A tryptophan near the N terminus marks the binding site on the target, a rhodanese-like domain-containing protein from the Asgard group. The binder is a nanobody, with residues numbered sequentially along each chain rather than by an antibody scheme. All structures are predictions, and each effect reflects a computed assessment of the interface rather than a measurement.

Target sequence: MSWLIEIISREDLWSKIEKGDKFKLLDVRDTPDYKREHIVGALHVLIAKMDKKNLKKLLSEDDLIITYSKDVDCPASGIAAVKLQNLGYKNVLRYRGGWQEWKNSNLPTE

Starting nanobody: EVQLVESGGGLVQPGRSLTLSCAASGFTTSGIAMGWYRQAPGKQRELVAAIILDVTNYADSVKGRFTISRDNAKNSIYLQMNSLRPEDTALYYCAAERPGYPDLDYWGQGTQVTVSS

Backbone model:
């Protein structure tokens, strides 16, 4: 049982990417970090700009949505996930390991 | 050593209020997700309320009646439970993300809340 927000592991996130599963991956780090390098396929969303108007351009309410931020101790991916749930997005997972874990595992980036 | 210690449970009449407390030791709680779960006899454990920084979420069954809060100075979270119903009877657990370990959580031993005439 996941606790507040269901967590997806690095392995399961990679499996979804590798298999071509349909989902939306949201990088909620600062713009310079996203532009420098991010997880393959990630969309950039600033927490300060998370509202229904901005998000409906990127997301459908039925999408599987996965949030990630800098690292395991950064709260931003959790804050983003709770904000998404409060806006009516029903299928939200948090990749808590984040950018640092992904990069250290030498998994695909762009 | 990491501990989460719940307190404040008890027997109360329907319509009354209780405040649960969860004191954390052995780690700093700021910036991590924490929350309250409950388990009634014969039922699965369910999320009641959660908090990360100042952002909160609640189970539908408790919205408007329960409030989660955090006091960083006391390294604690609280659950204010108003308008208690017999259906709120359960063992209430505090839980927290484990710093540095994305797949592990800390759990308390629980505090019993019984709502009965």
């Amino acid at each position: 049982m996941s606790w507040l927000i269901e967590i997806i592991s690095r392995e399961d996130l990679w499996s979804k990417i590798e298999k071509g599963d349909k989902f939306k991956l949201l990088d909620v780090r600062d713009t310079p970090d996203y532009k420098r390098e991010h997880i393959v396929g990630a969309l950039h969303v600033l927490i300060a700009k998370m509202d229904k108007k901005n998000l409906k351009k990127l997301l459908s309410e039925d999408d599987l949505i996965i949030t990630y931020s800098k690292d395991v101790d950064c709260p931003a991916s959790g804050i983003a996930a709770v904000k998404l749930q409060n806006l009516g997005y029903k299928n939200v997972l948090r990749y808590r390991g984040g950018w640092q874990e992904w990069k250290n595992s030498n998994l695909p980036t762009e | 050593e990491v501990q989460l210690v719940e307190s404040g449970g008890g027997l109360v009449q329907p319509g009354r209020s209780l405040t649960l407390s969860c004191a954390a030791s052995g780690f700093t709680t700021s910036g991590i997700a924490m929350g309250w779960y409950r388990q009634a006899p014969g039922k699965q454990r369910e999320l009641v309320a959660a908090i990360i920084l100042d952002v909160t979420n609640y189970a539908d069954s408790v919205k408007g009646r329960f409030t989660i809060s955090r006091d960083n100075a006391k390294n604690s979270i609280y659950l204010q439970m108003n308008s208690l119903r017999p259906e709120d009877t359960a063992l209430y657990y505090c839980a927290a993300e484990r710093p540095g370990y994305p797949d592990l959580d800390y759990w308390g031993q629980g505090t019993q809340v019984t709502v009965s005439s």

That tryptophan, target W3, initially lies against binder A33, Y37, A95, E97 and D105. The nanobody's CDR2 follows the target helix from P75 to N86, while CDR3 meets target V72, D73, R94 and R96. Each variant is made from and compared with the baseline, the best design up to that point.

## Variant 1

D105->I ranks better and becomes the baseline. This CDR3 position contacts target W3 before and after, and a hydrocarbon side chain plausibly suits the indole ring better than a carboxylate. Nearby, binder Y37 shifts its packing from target W3 to L4, and binder A33 and I52 gain target I5.

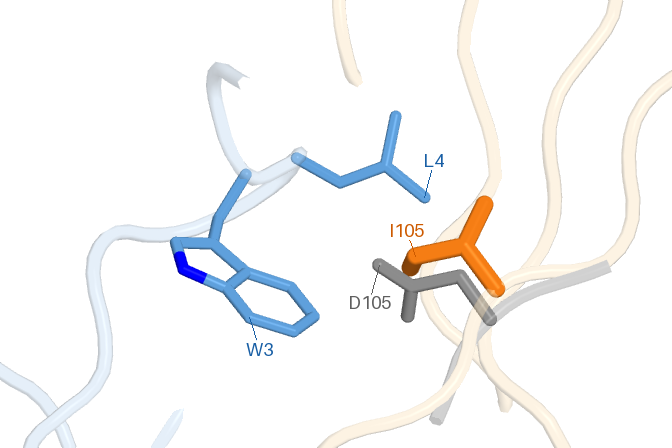
D105->I beside target W3 and L4, with the old side chain in gray, the new one in orange and target residues in blue. Here and below, any dashes link polar atoms that lie close in one sampled model; only those that persist from model to model count as bonds in the text.

## Variant 2

I52->A + P102->R is computed to be strongly unfavorable. In the baseline, CDR2 residue I52 sits among target I5, P75, G78 and I79, and CDR3 residue P102 meets target V72 and R96. The variant cannot be placed reliably. Lost hydrophobic bulk at position 52 is a plausible cause, but the two mutations are not separated.

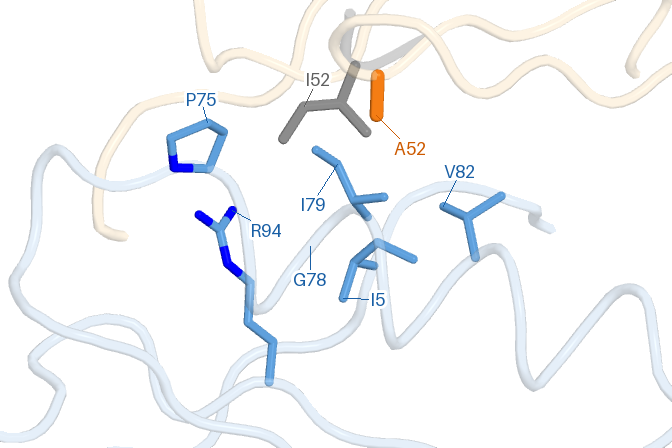
I52->A with target I5, P75, G78 and I79.

## Variant 3

A33->W is expected to hurt. The CDR1 alanine fits against target L4 and I5, whereas tryptophan reaches target G78 and V82. Binder I52 loses target I5 and G78, suggesting that the large ring intrudes on its neighbor's space.

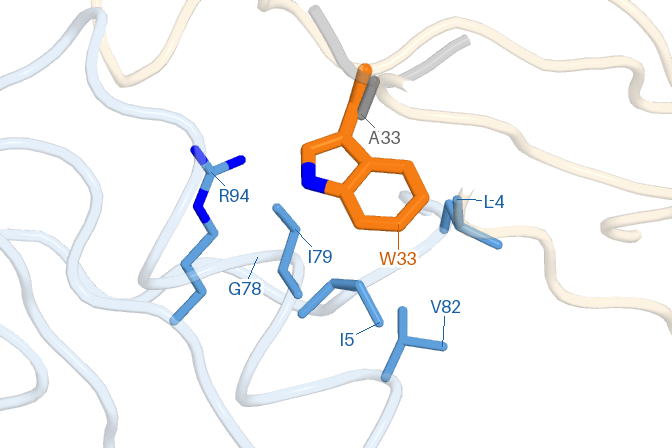
A33->W with target L4, I5, G78 and V82.

## Variant 4

A33->P + Y101->R ranks far worse. Proline gives up the alanine's packing and only grazes target L4 and R94, while the new CDR3 arginine keeps the backbone hydrogen bond to target R96. The contacts point toward proline, which may distort its strand, although either mutation could contribute.

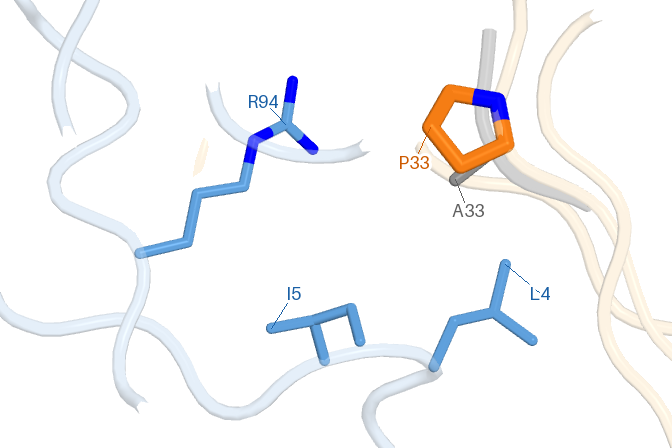
A33->P with target L4, I5 and R94.

## Variant 5

T56->A + E97->Y is expected to hurt greatly, and its binding geometry is uncertain. CDR2 residue T56 bonds to target N86 through its backbone, which alanine could also do in principle. Tyrosine, however, cannot replace the salt bridges from CDR3 residue E97 to target R94 and R96, making the lost charge the likelier, though unproven, cause.

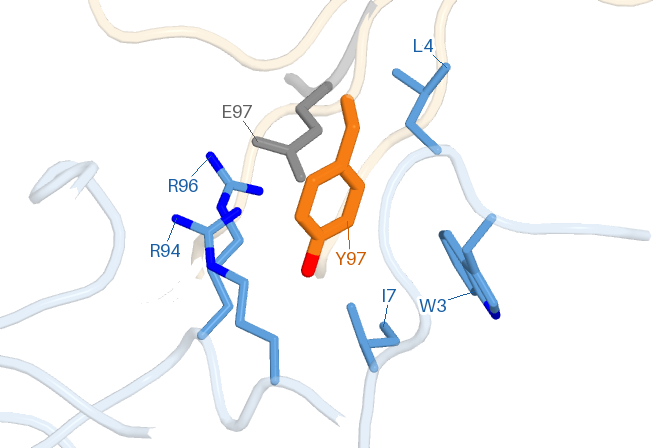
E97->Y, laid onto the earlier design's pose, with target W3, R94 and R96.

## Variant 6

With G35->I, the design ranks worse. The CDR1 glycine lies at the edge of contact with target L4, and isoleucine finds no lasting partner. Binder A33 loses target L4 and I5, and binder Y37 loses its hydrogen bond to the target L4 backbone. The added bulk appears to displace the target's N-terminal segment.

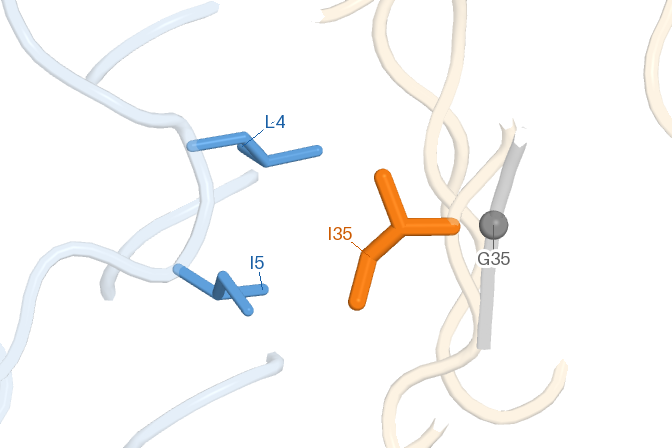
G35->I with target L4 and I5.

## Variant 7

I52->S + V55->F, both in CDR2, is computed to be highly unfavorable. No dependable arrangement of the complex emerges, so only the old contacts offer clues. Serine puts a small polar group where isoleucine covers a nonpolar patch, and phenylalanine may be too large for the valine's place against target I79 and V82.

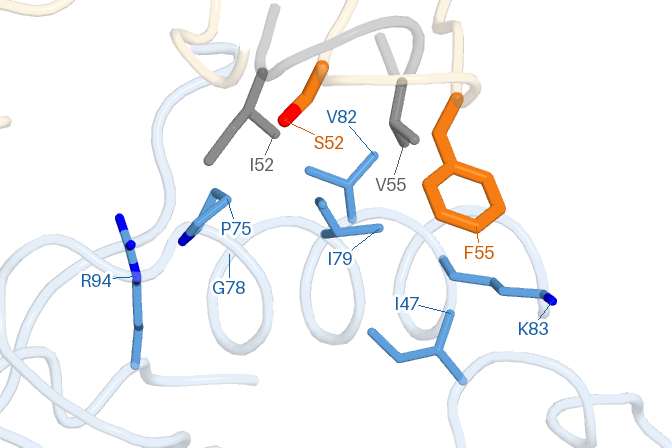
I52->S + V55->F with target P75, G78, I79, V82 and K83.

## Variant 8

G100->S ranks worse. This CDR3 residue keeps its backbone hydrogen bond to target D73 and adds another through the serine side chain. The contacts do not explain the decline, and an added hydrogen bond evidently need not improve a design.

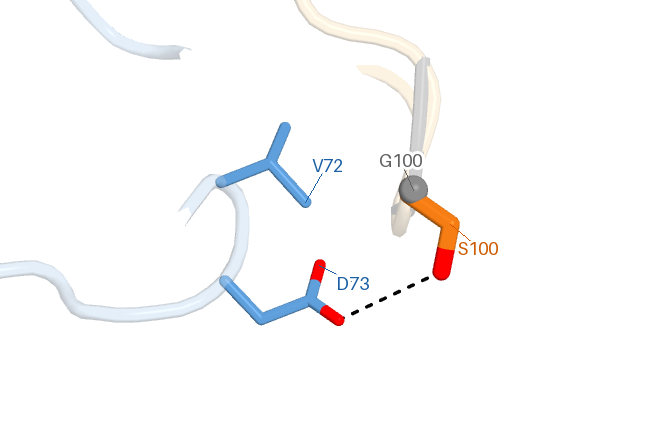
G100->S with target V72 and D73.

## Variant 9

L53->K + L104->G is expected to help, and both mutations are carried forward. In CDR2, lysine retains the leucine's contacts with target P75 and I79, presumably through its aliphatic stem. CDR3 position 104 only brushes target W3 in either form, and binder P102 loses target R96. Removing exposed hydrophobic surface might help, but the contacts offer no clear reason and neither mutation can be credited alone.

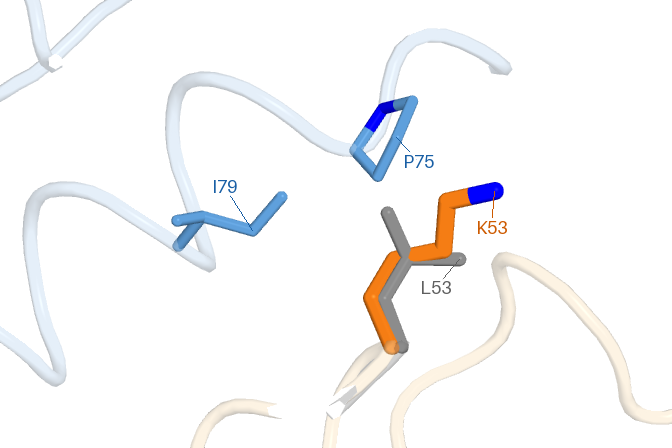
L53->K with target P75 and I79.

## Variant 10

G100->R leaves the ranking essentially unchanged and is not kept. The backbone hydrogen bond to target D73 persists, with no salt bridge from arginine. A long side chain is thus tolerated, which argues against simple crowding as the problem with serine.

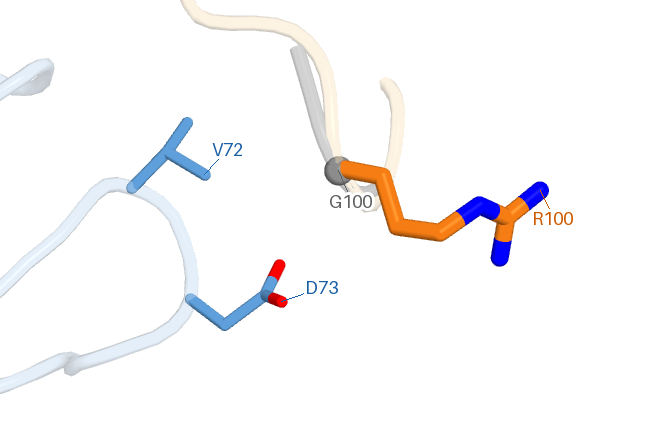
G100->R with target V72 and D73.

## Variant 11

I52->A + Y101->G ranks far worse, leaving the nanobody's placement unresolved. Alanine probably cannot span target I5 and the helix as isoleucine does. Glycine may also loosen the stretch of CDR3 whose backbone bonds to target R96.

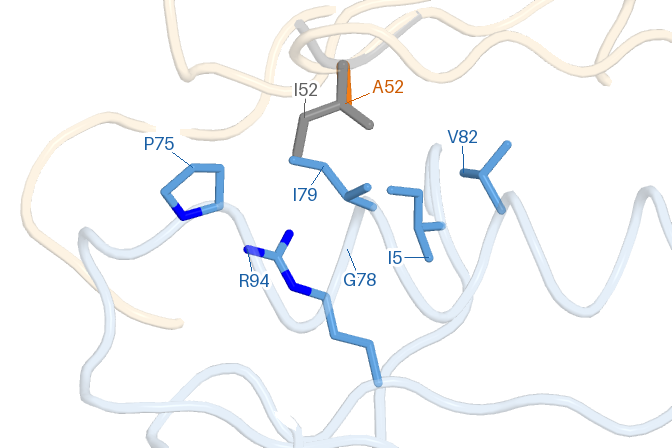
I52->A, laid onto the earlier design's pose, with target I5, P75, G78 and I79.

## Variant 12

R98->D + P102->H is expected to hurt substantially. Binder position 98 keeps its backbone bond to target R96, but histidine loses the proline's contact with target V72. The backbone bonds from binder G100 to target D73 and from binder Y101 to target R96 also disappear, suggesting that the pair reshapes CDR3.

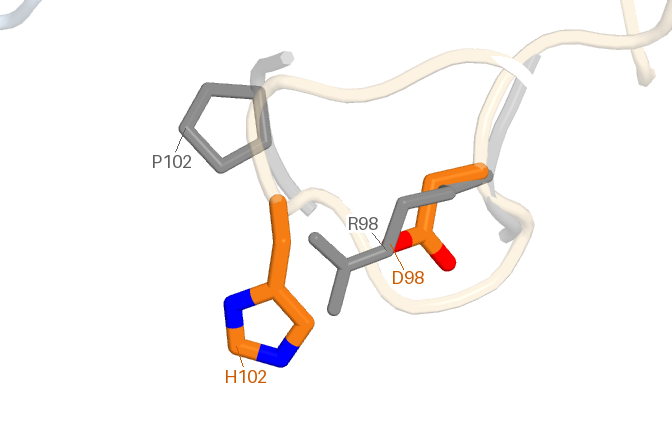
R98->D + P102->H, with the old binder laid onto the new pose and no target residue close enough to draw.

## Variant 13

M34->I + P102->Y is computed to be unfavorable. CDR1 position 34 remains marginal to target L4, while tyrosine keeps target V72 and extends to G97 and E101. The broader contact does not account for the result; the cost may lie in lost proline rigidity or altered packing inside the nanobody.

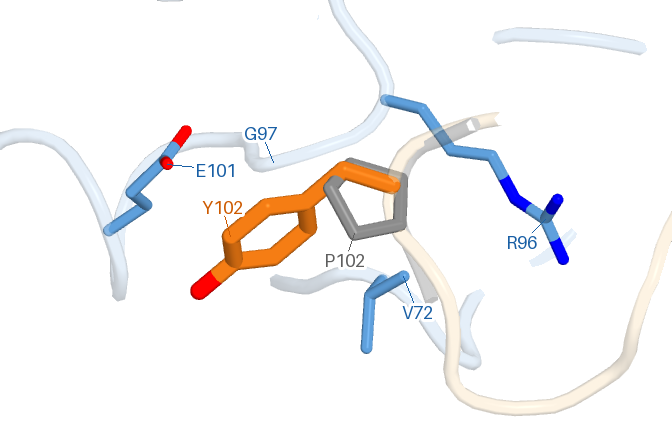
P102->Y with target V72, R96, G97 and E101.

## Variant 14

The pair G31->P + I52->V ranks worse. Valine holds target I5 and G78 but no longer reaches P75 or I79, and the CDR1 proline loses the glycine's faint contact with target P75. Binder I32 and V55 pick up target P75 and I79, respectively. The shorter reach at position 52 may matter, as may a stiffer CDR1.

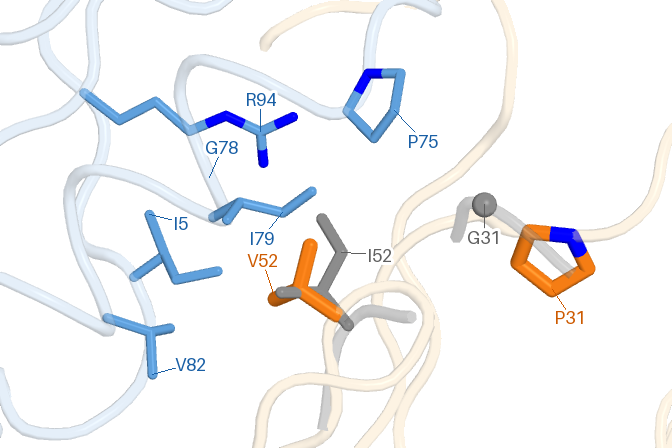
G31->P + I52->V with target I5, P75, G78 and I79.

## Variant 15

Y101->F is computed to be about neutral, so the baseline stands. Both residues bond to target R96 through the backbone, and the tyrosine hydroxyl appears dispensable.

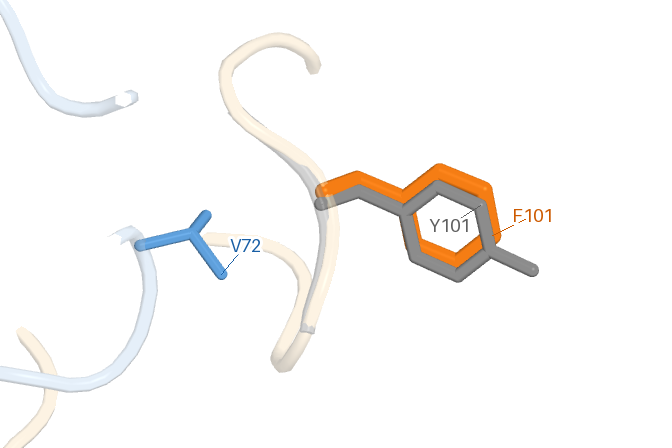
Y101->F with target V72.

## Variant 16

A33->L + A50->I is computed to be favorable and becomes the baseline. In CDR2, isoleucine turns a glancing contact with target L4 into hydrophobic packing. Leucine at binder position 33 keeps target I5 but loses L4. This comparison alone cannot apportion the gain.

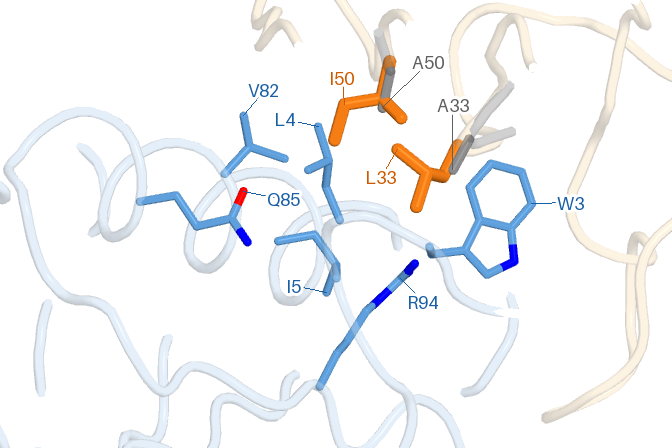
A33->L + A50->I with target W3, L4, I5 and V82.

## Variant 17

L33->A ranks better and is carried forward. The restored alanine meets both target L4 and I5, and binder A95 gains target L4, consistent with a small residue letting this segment settle closer. The design now differs from variant 9 only by A50->I, which isolates that mutation as favorable and shows that the accompanying leucine is a cost.

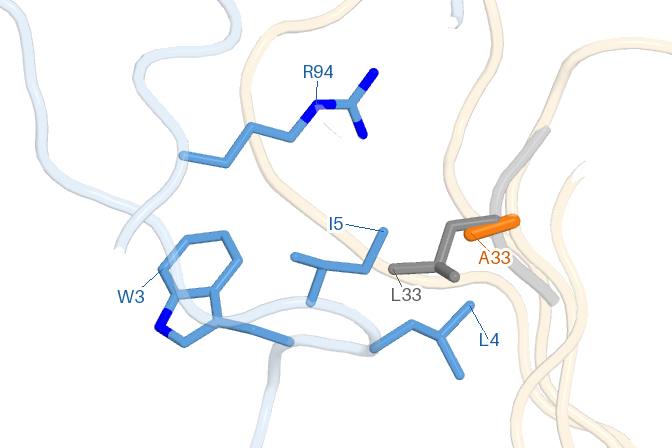
L33->A with target W3, L4, I5 and R94.

## Variant 18

I50->D is expected to hurt severely. Aspartate touches target W3 and L4 instead of L4 and I5, while binder A33 and A95 lose their packing against this segment. Burying a charge beside nonpolar side chains is the likely penalty.

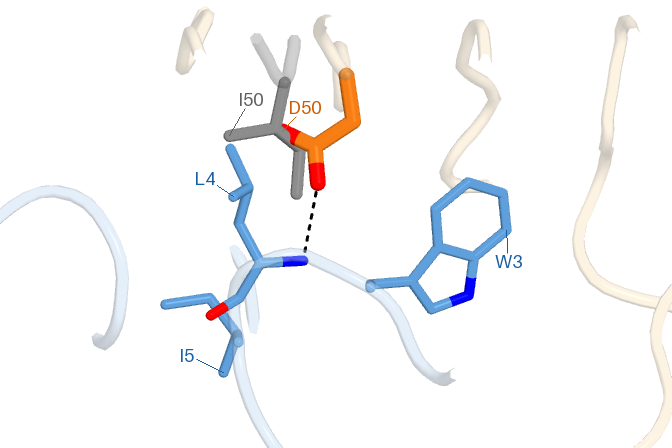
I50->D with target W3, L4 and I5.

## Variant 19

With A95->F, the design ranks far worse. Alanine at the base of CDR3 contacts target L4, whereas phenylalanine makes no consistent target contact. Binder A33 loses target L4 and I5, and binder Y37 loses its bond to the target W3 backbone. The ring probably takes up room that the target's N-terminal segment needs.

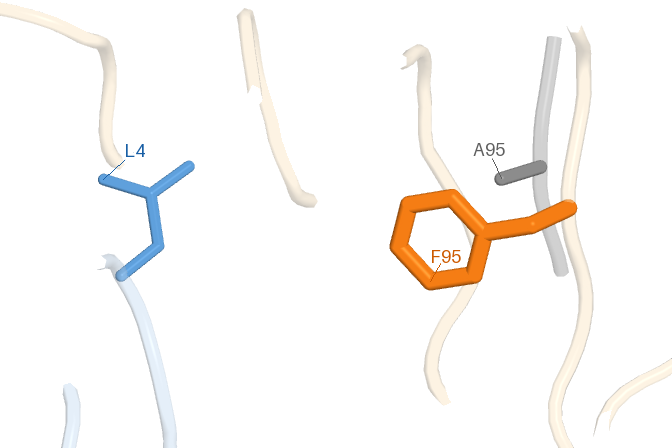
A95->F with target L4.

## Final design and site preferences

The best design is variant 17, which carries A50->I + L53->K + L104->G + D105->I. It ranks far better than the starting nanobody, and its interface is predicted with confidence.

Final sequence: EVQLVESGGGLVQPGRSLTLSCAASGFTTSGIAMGWYRQAPGKQRELVAIIIKDVTNYADSVKGRFTISRDNAKNSIYLQMNSLRPEDTALYYCAAERPGYPDGIYWGQGTQVTVSS

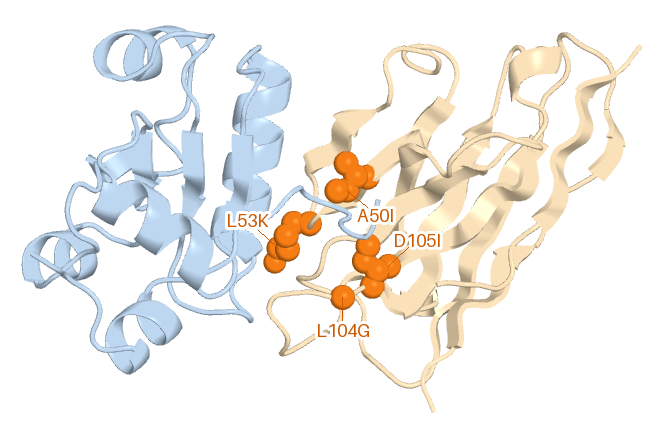
The final complex, with the target in pale blue, the binder in pale orange and side chains that differ from the start as orange spheres.

Around target W3, L4 and I5, the predictions favor a nonpolar surface with room to receive them. Isoleucines at binder positions 50 and 105 supply packing, binder Y37 bonds to the target backbone, and binder A33, G35 and A95 are best left small. Along the target helix, the favored designs keep binder I52 against target P75, G78 and I79. Every variant that shortens it ranks lower, although each carries a second mutation. Binder position 53 accepts lysine, and binder V55, T56 and N57 extend the interface to target N86.

In CDR3, the predictions favor keeping acidic E97 opposite target R94 and R96, and P102 beside target V72, again on evidence from paired mutations. Binder positions 98, 100 and 101 engage the target through their backbones, and no side-chain change tried there helps. The changes computed to be worth avoiding are bulk at binder positions 33, 35 and 95, negative charge at 50, serine at 100 and, probably, a smaller residue at 52.